# Shaping a minibinder for PuuR

The target is the HTH-type transcriptional regulator PuuR from Bacillota: MQKEIGQKINELRTAKGLTLKDLSEKTNLSVSFISQAERGQTSVAIMSLKKIAEALNADLALFFDPPKSKRPLITRSYEQEVFRIEESKFIHSSLSSDIHDKKFEPMVVTILPNLHEEEVIPYSHDSEEFIYVLEGVLTLFLEDNTYELYPGDSAHYSSSTPHNWANFTNRLVKIISVTSPSFFNGK

The starting design is a minibinder of 93 residues: LREVIIKALELLLANVPEEDAEIIREFLNAVKSGEASIEVIDDKEFGEVEVYDVILRYRGKEASLLIVKEGNEYLVFMKHAGRSNQTDAIDNN

A model of the two together, with the target as the first chain:
């Protein structure tokens, strides 16, 4: 994964005629970090990858797409692509293999316990979200309110609404999340 | 840790098509025999949940596993499996 992402960074950077210094200035990431990331020699956090993608004027999805793909319409549970930023409490499992021209991004999100109740900061973004609780008790921050959602509960809200998810229990929480447009949908 | 990895690989093996099964079986045998090296990326507890994020290496191949253990239940993800490249360059810098 690290090496495949690094190769894509290099390909896009060189295709746009940017030096490592140019990309460093655009991202506020060091030249050394970008060089190591391109060679697959360091981990790239998803926010760092997002900064790099923005600087390259590229859809984040390009770093995860195979160069030539025909994706089946059915995704088996064992085929779900999984990503987790190191130490993140959120584990994302993609429920769809085709991200080109997608109108929405369906995922299962597995949320690890946050028993120290580390600060959960609501955020807003340019999307519409739907969630459905599969397992556990989700704490949902939505506007100025806090809700507990139980298995079978759902929520549907605009991207402009400040929101976030938390798991203040000692068990896993699993939800289905559908975002439109997805953060992988740059087209 | 080794016992957790063995259980995780056994669960993966039971749930994948034959194409993916061969590499998983290879790593399972290598971990059982002690021939695979294990690099721990993350090994933390979150309440009753244990998370292991590891890289296994054997004969120039590597597999990246994310294992989430809740009691006796495992949720296992293989983030990557295949040929290992150029990790040595980081060690030389």
């Amino acid at each position: 994964m690290q090496k495949e992402i690094g190769q894509k960074i290099n390909e896009l950077r060189t295709a746009k005629g940017l030096t490592l210094k140019d990309l460093s200035e655009k991202t506020n990431l060091s030249v050394s970090f970008i060089s190591q990331a391109e060679r697959g020699q360091t981990s790239v956090a998803i926010m760092s990858l997002k900064k790099i993608a923005e600087a390259l004027n590229a859809d984040l999805a390009l770093f995860f797409d195979p160069p030539k793909s025909k994706r089946p319409l059915i995704t088996r549970s064992y085929e779900q692509e999984v990503f987790r930023i190191e130490e993140s409490k959120f584990i994302h499992s993609s429920l769809s293999s085709d991200i080109h021209d997608k109108k929405f991004e369906p995922m299962v999100v597995t949320i690890l316990p946050n028993l120290h109740e580390e600060e959960v900061i609501p955020y807003s973004h340019d999307s519409e979200e739907f969630i459905y609780v599969l397992e556990g008790v989700l704490t949902l921050f939505l506007e100025d309110n806090t809700y507990e959602l139980y298995p079978g509960d759902s929520a549907h809200y605009s991207s402009s609404t400040p929101h976030n998810w938390a798991n203040f229990t000692n068990r896993l929480v699993k939800i289905i999340s559908v975002t439109s447009p997805s953060f992988f949908n740059g087209k | 840790l080794r016992e957790v990895i063995i259980k995780a690989l056994e669960l993966l093996l039971a749930n994948v098509p034959e194409e993916d099964a061969e590499i998983i079986r290879e790593f399972l045998n290598a971990v059982k025999s002690g021939e695979a090296s294990i690099e721990v990326i993350d090994d933390k507890e979150f309440g009753e949940v244990e998370v292991y994020d590891v890289i296994l290496r054997y004969r120039g191949k590597e597999a990246s596993l994310l294992i989430v253990k809740e009691g006796n239940e495992y949720l296992v993800f293989m983030k990557h499996a295949g040929r290992s490249n150029q990790t040595d360059a980081i060690d030389n810098n």

The binder lays its strands across a patch of target strands and loops. Binder F46, V49, V51 and V68 cover the area around target L112, P113 and L172, while binder L66 and F77 meet target I91. Binder V16 and P17 rest against target Y78. Salt bridges join binder D42, K44 and E70 to target R84, E87 and R171, respectively.

Each effect comes from a computer's assessment of a predicted interface, so neither structures nor outcomes are measured. Every round is compared with the current lead, initially the starting design.

## Round 1: E48A

Binder E48 sits in a loop and only grazes target N170. Trimming it to alanine is predicted to leave binding about the same. Alanine keeps the glancing contact, while the binder shifts and its E70 stops leaning on target L172. The glutamate seems dispensable in this pose, and the current lead stays.

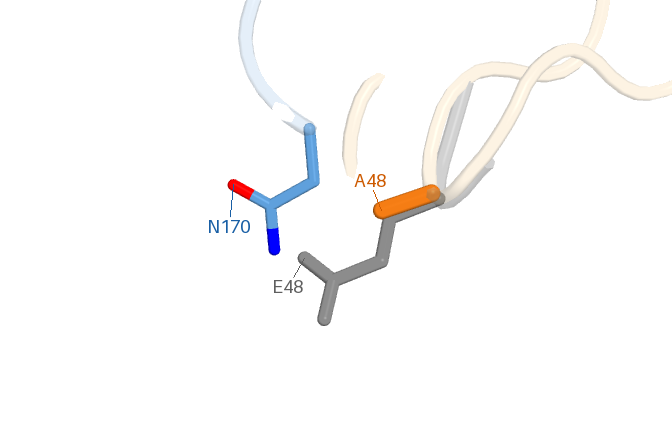
E48A near target N170, with the old side chain gray, the new one orange and the target residue blue. Only one of the repeated predictions is pictured each time, with dashes for its possible hydrogen bonds; some don't hold up in repeat predictions, and the text doesn't count them.

## Round 2: N85Q

This change lengthens an amide in the binder's fifth strand, where N85 has no lasting hold on the target. No appreciable effect is expected. Glutamine finds no partner either, so extra reach alone appears to offer little.

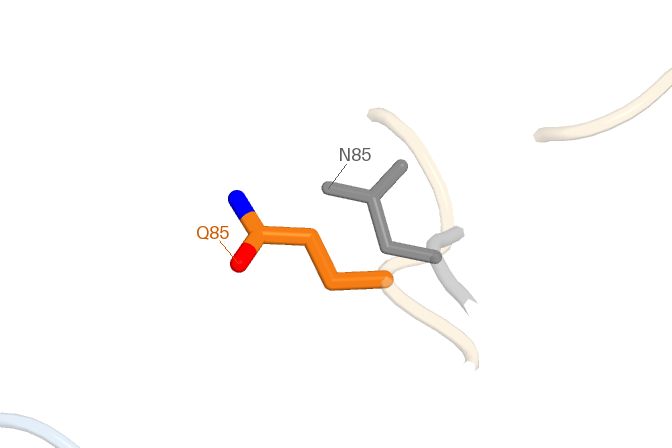
N85Q, with no target residue near enough to draw.

## Round 3: T87S

Further along that strand, binder T87 also lacks a regular target partner. Removing its methyl group is expected neither to help nor to hurt. Serine is equally unengaged, which probably explains the indifference.

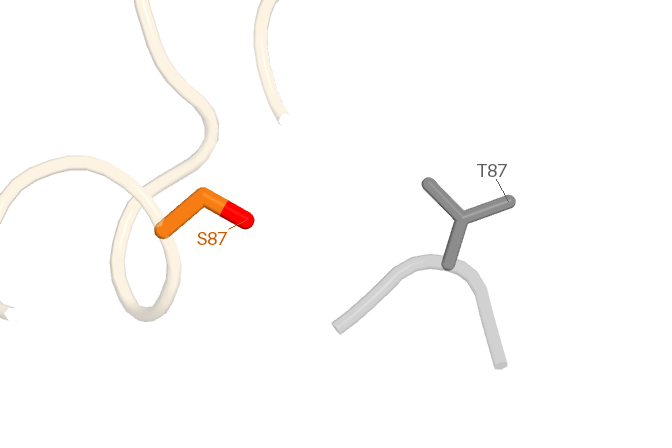
T87S, with the target outside drawing range.

## Round 4: N93L

The binder's last residue, N93, makes no consistent contact with the target. With hydrophobic leucine in its place, predicted binding holds level. The pose moves, but the leucine settles against nothing, and a nonpolar side chain generally contributes only when buried.

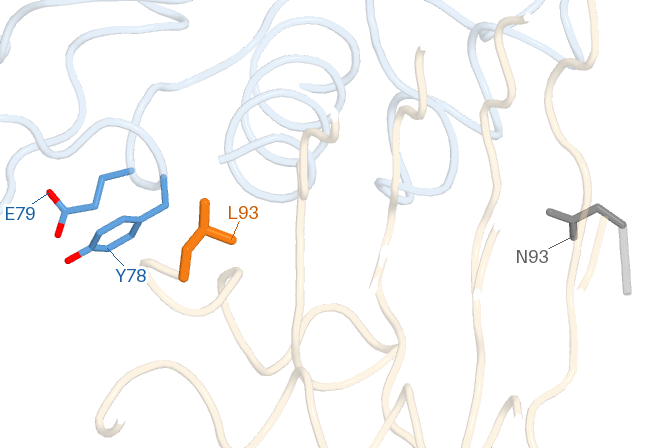
N93L, shown with target Y78 and E79.

## Round 5: S84E

Glutamate brings a negative charge to binder position 84, where the fifth-strand serine has no stable target contact. The change is expected to be neutral. The new carboxylate forms no lasting salt bridge, so it presumably adds little.

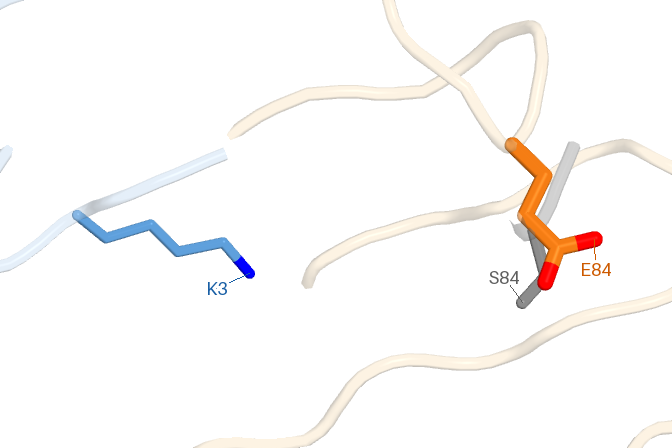
S84E, shown with target K3.

## Round 6: I90A

Binder I90 is a bulky fifth-strand residue that does not reliably meet the target. Cutting it back to alanine makes little difference to predicted binding. Although the binder repositions, alanine gains no contact, suggesting that the interface does not depend on bulk here.

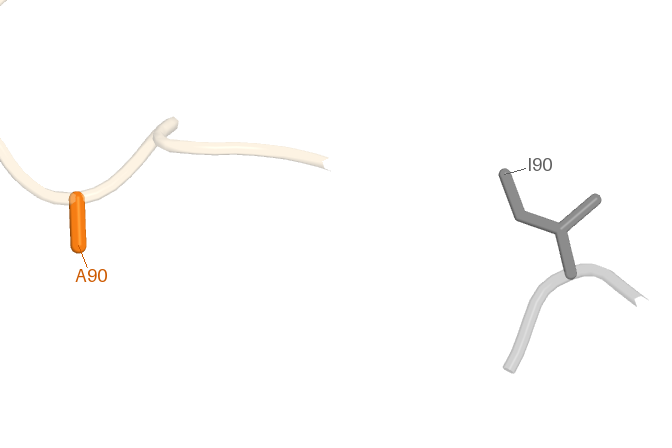
I90A, with no target residue close enough to appear.

## Round 7: I90N

The same unengaged isoleucine now becomes a polar asparagine. Binding is again predicted to be essentially unchanged. Like alanine, asparagine stays out of the interface, which likely makes its chemistry unimportant. The starting design remains the current lead.

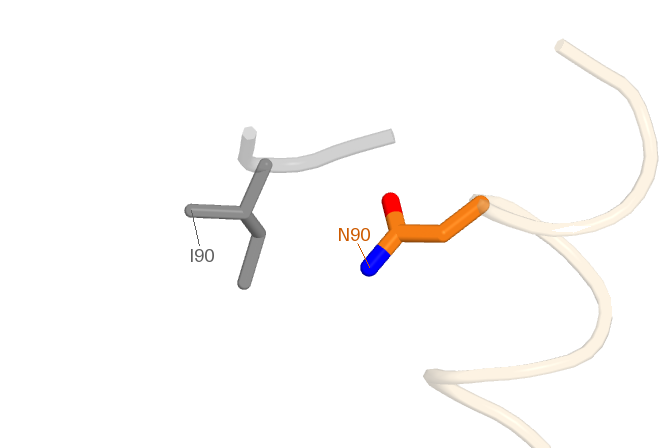
I90N, without any target residue in drawing range.

## Round 8: N85L

Binder N85, still without a target partner, is replaced by a nonpolar residue of similar size. This is predicted to strengthen binding, and N85L enters the current lead.

The leucine itself only brushes target Y78, but the binder settles differently. Binder D53 and K79 gain salt bridges to target R84 and E81, respectively. Meanwhile, binder K44 loses its bridge to target E87, and binder E73 approaches the similarly charged target E135. Since glutamine here was neutral, leucine may act by favoring a pose with better pairings overall.

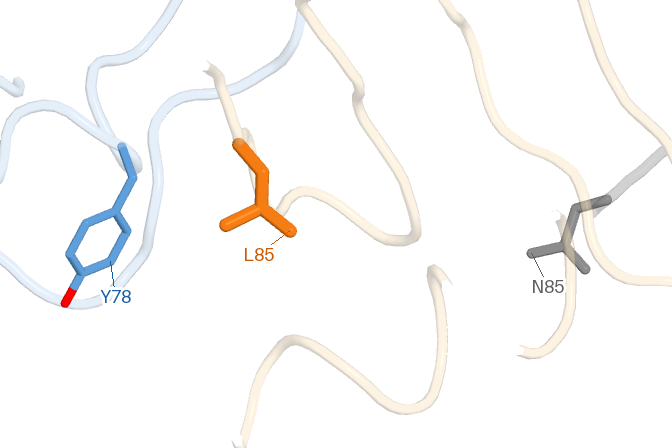
N85L beside target Y78.

## Round 9: P17L

Binder P17 lies in a loop against the ring of target Y78. Exchanging it for leucine is expected to hurt, so proline stays. Leucine still meets Y78, and binder R83 even gains contact with target E79, so the contacts do not explain the loss. Proline's rigidity may help to shape the loop.

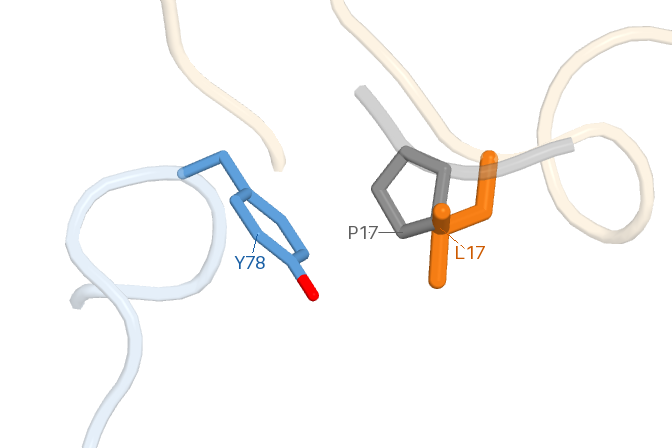
P17L beside target Y78.

## Round 10: D42G

In the binder's first strand, D42 forms a salt bridge with target R84. Removing the side chain leaves predicted binding much as it was, and the change is not kept. The bridge disappears, while binder Q86 gains a hydrogen bond to target S93. That bond, along with binder D53's own bridge to R84, may cushion the loss.

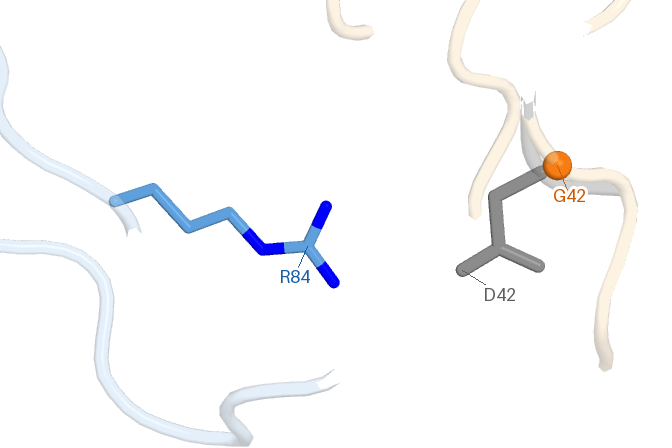
D42G, shown with target R84.

## Round 11: D42E

Here the aspartate paired with target R84 keeps its charge but grows by one carbon. The longer acid is expected to help, and D42E joins N85L in the current lead. Glutamate preserves the salt bridge and also lies against target E87. As glycine costs little, the aspartate's bridge may be of modest value, with glutamate reaching the arginine at a better angle.

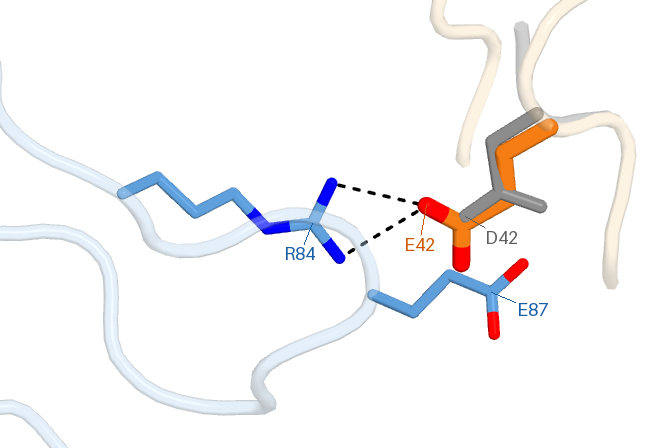
D42E with target R84 and E87.

## Round 12: V49K

Binder V49, in the second strand, nestles among target P113, R171 and L172. Lysine is predicted to weaken binding greatly, and valine is retained. The variant cannot be placed reliably on the target, so its contacts are unknown. A long, positive side chain is probably a poor fit for a snug, largely nonpolar site bordered by an arginine.

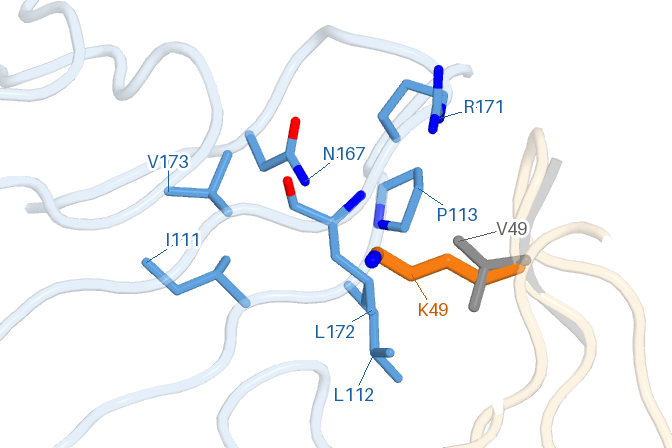
V49K laid onto the earlier pose, among target residues including L112, P113, R171 and L172.

## Round 13: G47V

Nearby, binder loop residue G47 skims target P113, L115 and N170. Introducing valine is expected to hurt badly, and the current lead stands. Again the prediction yields no trustworthy arrangement. Glycine permits tight turns and close approaches, and a branched side chain may distort this loop or crowd the target.

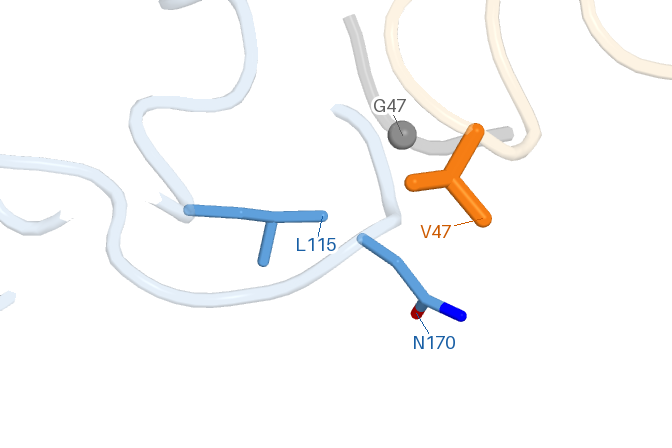
G47V with target L115 and N170.

## Round 14: D20L

From the binder's second helix, D20 makes only faint contact with target Y78. Leucine brings no clear change in predicted binding and is not adopted. It sits more fully against target Y78 and E79, but binder D53 loses its bridge to target R84. The gain and loss may cancel.

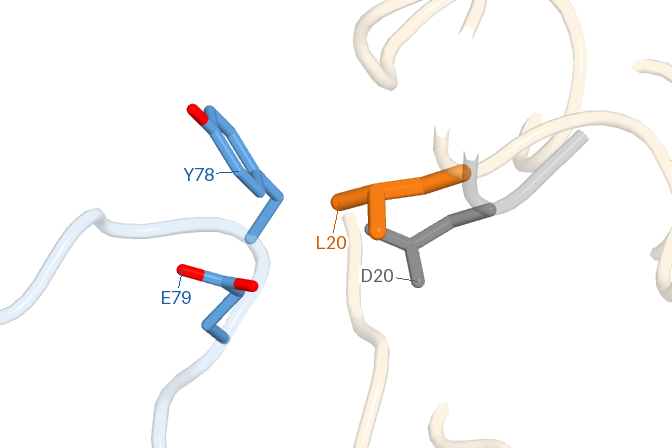
D20L with target Y78 and E79.

## Round 15: E73R

Binder E73, in the fourth strand, pairs with target K174 but also lies near the negative target E135. Reversing its charge is predicted to strengthen binding, so E73R is carried forward.

Arginine now bridges to E135 and has K174 as its like-charged neighbor. Binder Q86 gains a hydrogen bond to the backbone of target S77, while binder F46 and L75 lose contact with target L112 and K174, respectively. Either charge meets both attraction and repulsion, so the benefit may come from a better-placed salt bridge or from the added hydrogen bond.

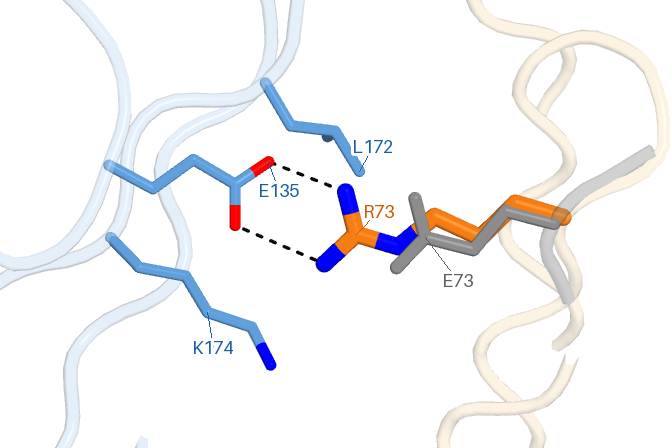
E73R with target E135, L172 and K174.

## Round 16: E42P

Proline replaces binder E42, removing the acid that pairs with target R84. The expected effect is negligible, and glutamate stays. Proline only grazes target E87, but neighboring binder D43 takes up a bridge to R84, which may compensate. Nearby contacts also rearrange: binder K44 meets target E87 and nears the positive K89, while binder F46, E48 and V49 lose some of their hold.

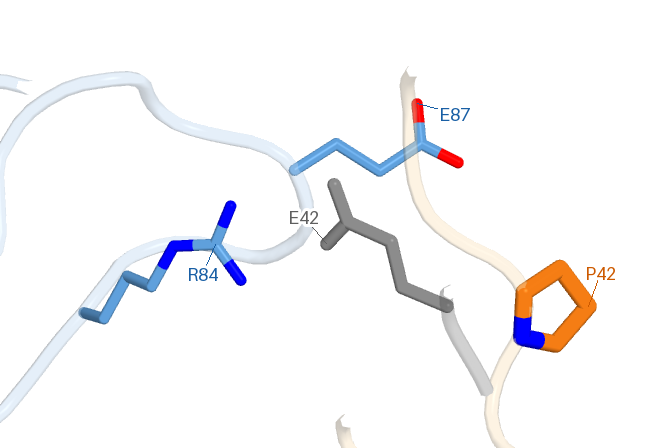
E42P with target R84 and E87.

## Round 17: D53T

Binder D53 reaches target R84 from the second strand to form a salt bridge. With uncharged threonine, binding is predicted to stay about level, and the current lead is unchanged. Threonine lightly contacts target M1 and R84, and binder Q86 loses its bond to target S77. Binder E42 probably suffices as the arginine's partner.

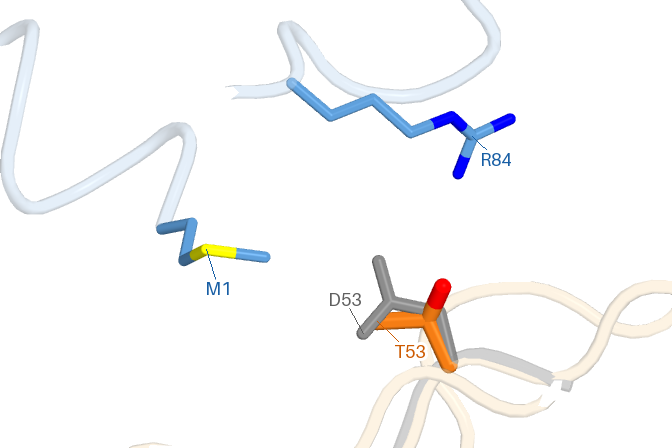
D53T with target M1 and R84.

## The resulting design

The best design carries D42E+E73R+N85L and is predicted to bind far more strongly than the start, with a confidently modelled interface.

Its sequence is: LREVIIKALELLLANVPEEDAEIIREFLNAVKSGEASIEVIEDKEFGEVEVYDVILRYRGKEASLLIVKEGNRYLVFMKHAGRSLQTDAIDNN

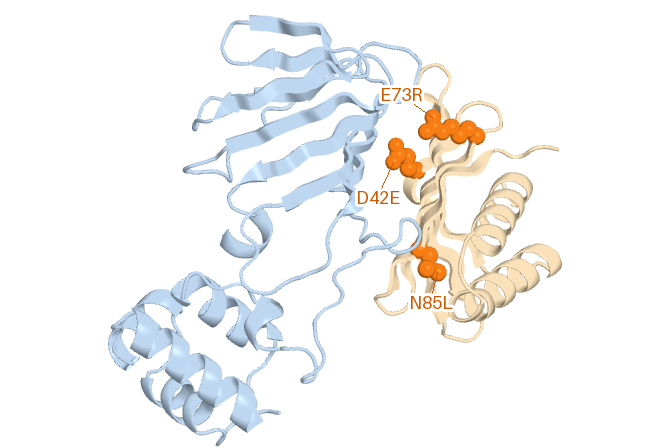
The final complex, with the target pale blue, the binder pale orange and the side chains of D42E+E73R+N85L as orange spheres.

## What PuuR wants from a binder

The predictions favor a nonpolar strand face. Binder F46, V49, V51, V68 and L75 cover target L112, P113 and L172, while binder L66 and F77 cover the area of target V82 and I91. Compact valine suits binder position 49, glycine suits 47, and proline suits 17, although each is compared with just one alternative.

Around that face, they favor well-placed charges: glutamate at binder 42 for target R84, and arginine at binder 73 for target E135. Binder E48 and E70 pair with target R171, and binder K79, R83 and D88 with target E81, E79 and K174, respectively. Leucine is preferred at binder 85, apparently for its effect on the pose, and neighboring Q86 hydrogen bonds to target S77, Y78 and Q80.

The changes to avoid are lysine at binder 49, valine at 47 and, less severely, leucine at 17. By inference, a design should keep charge out of the nonpolar center and preserve the shape of the loops that meet the target.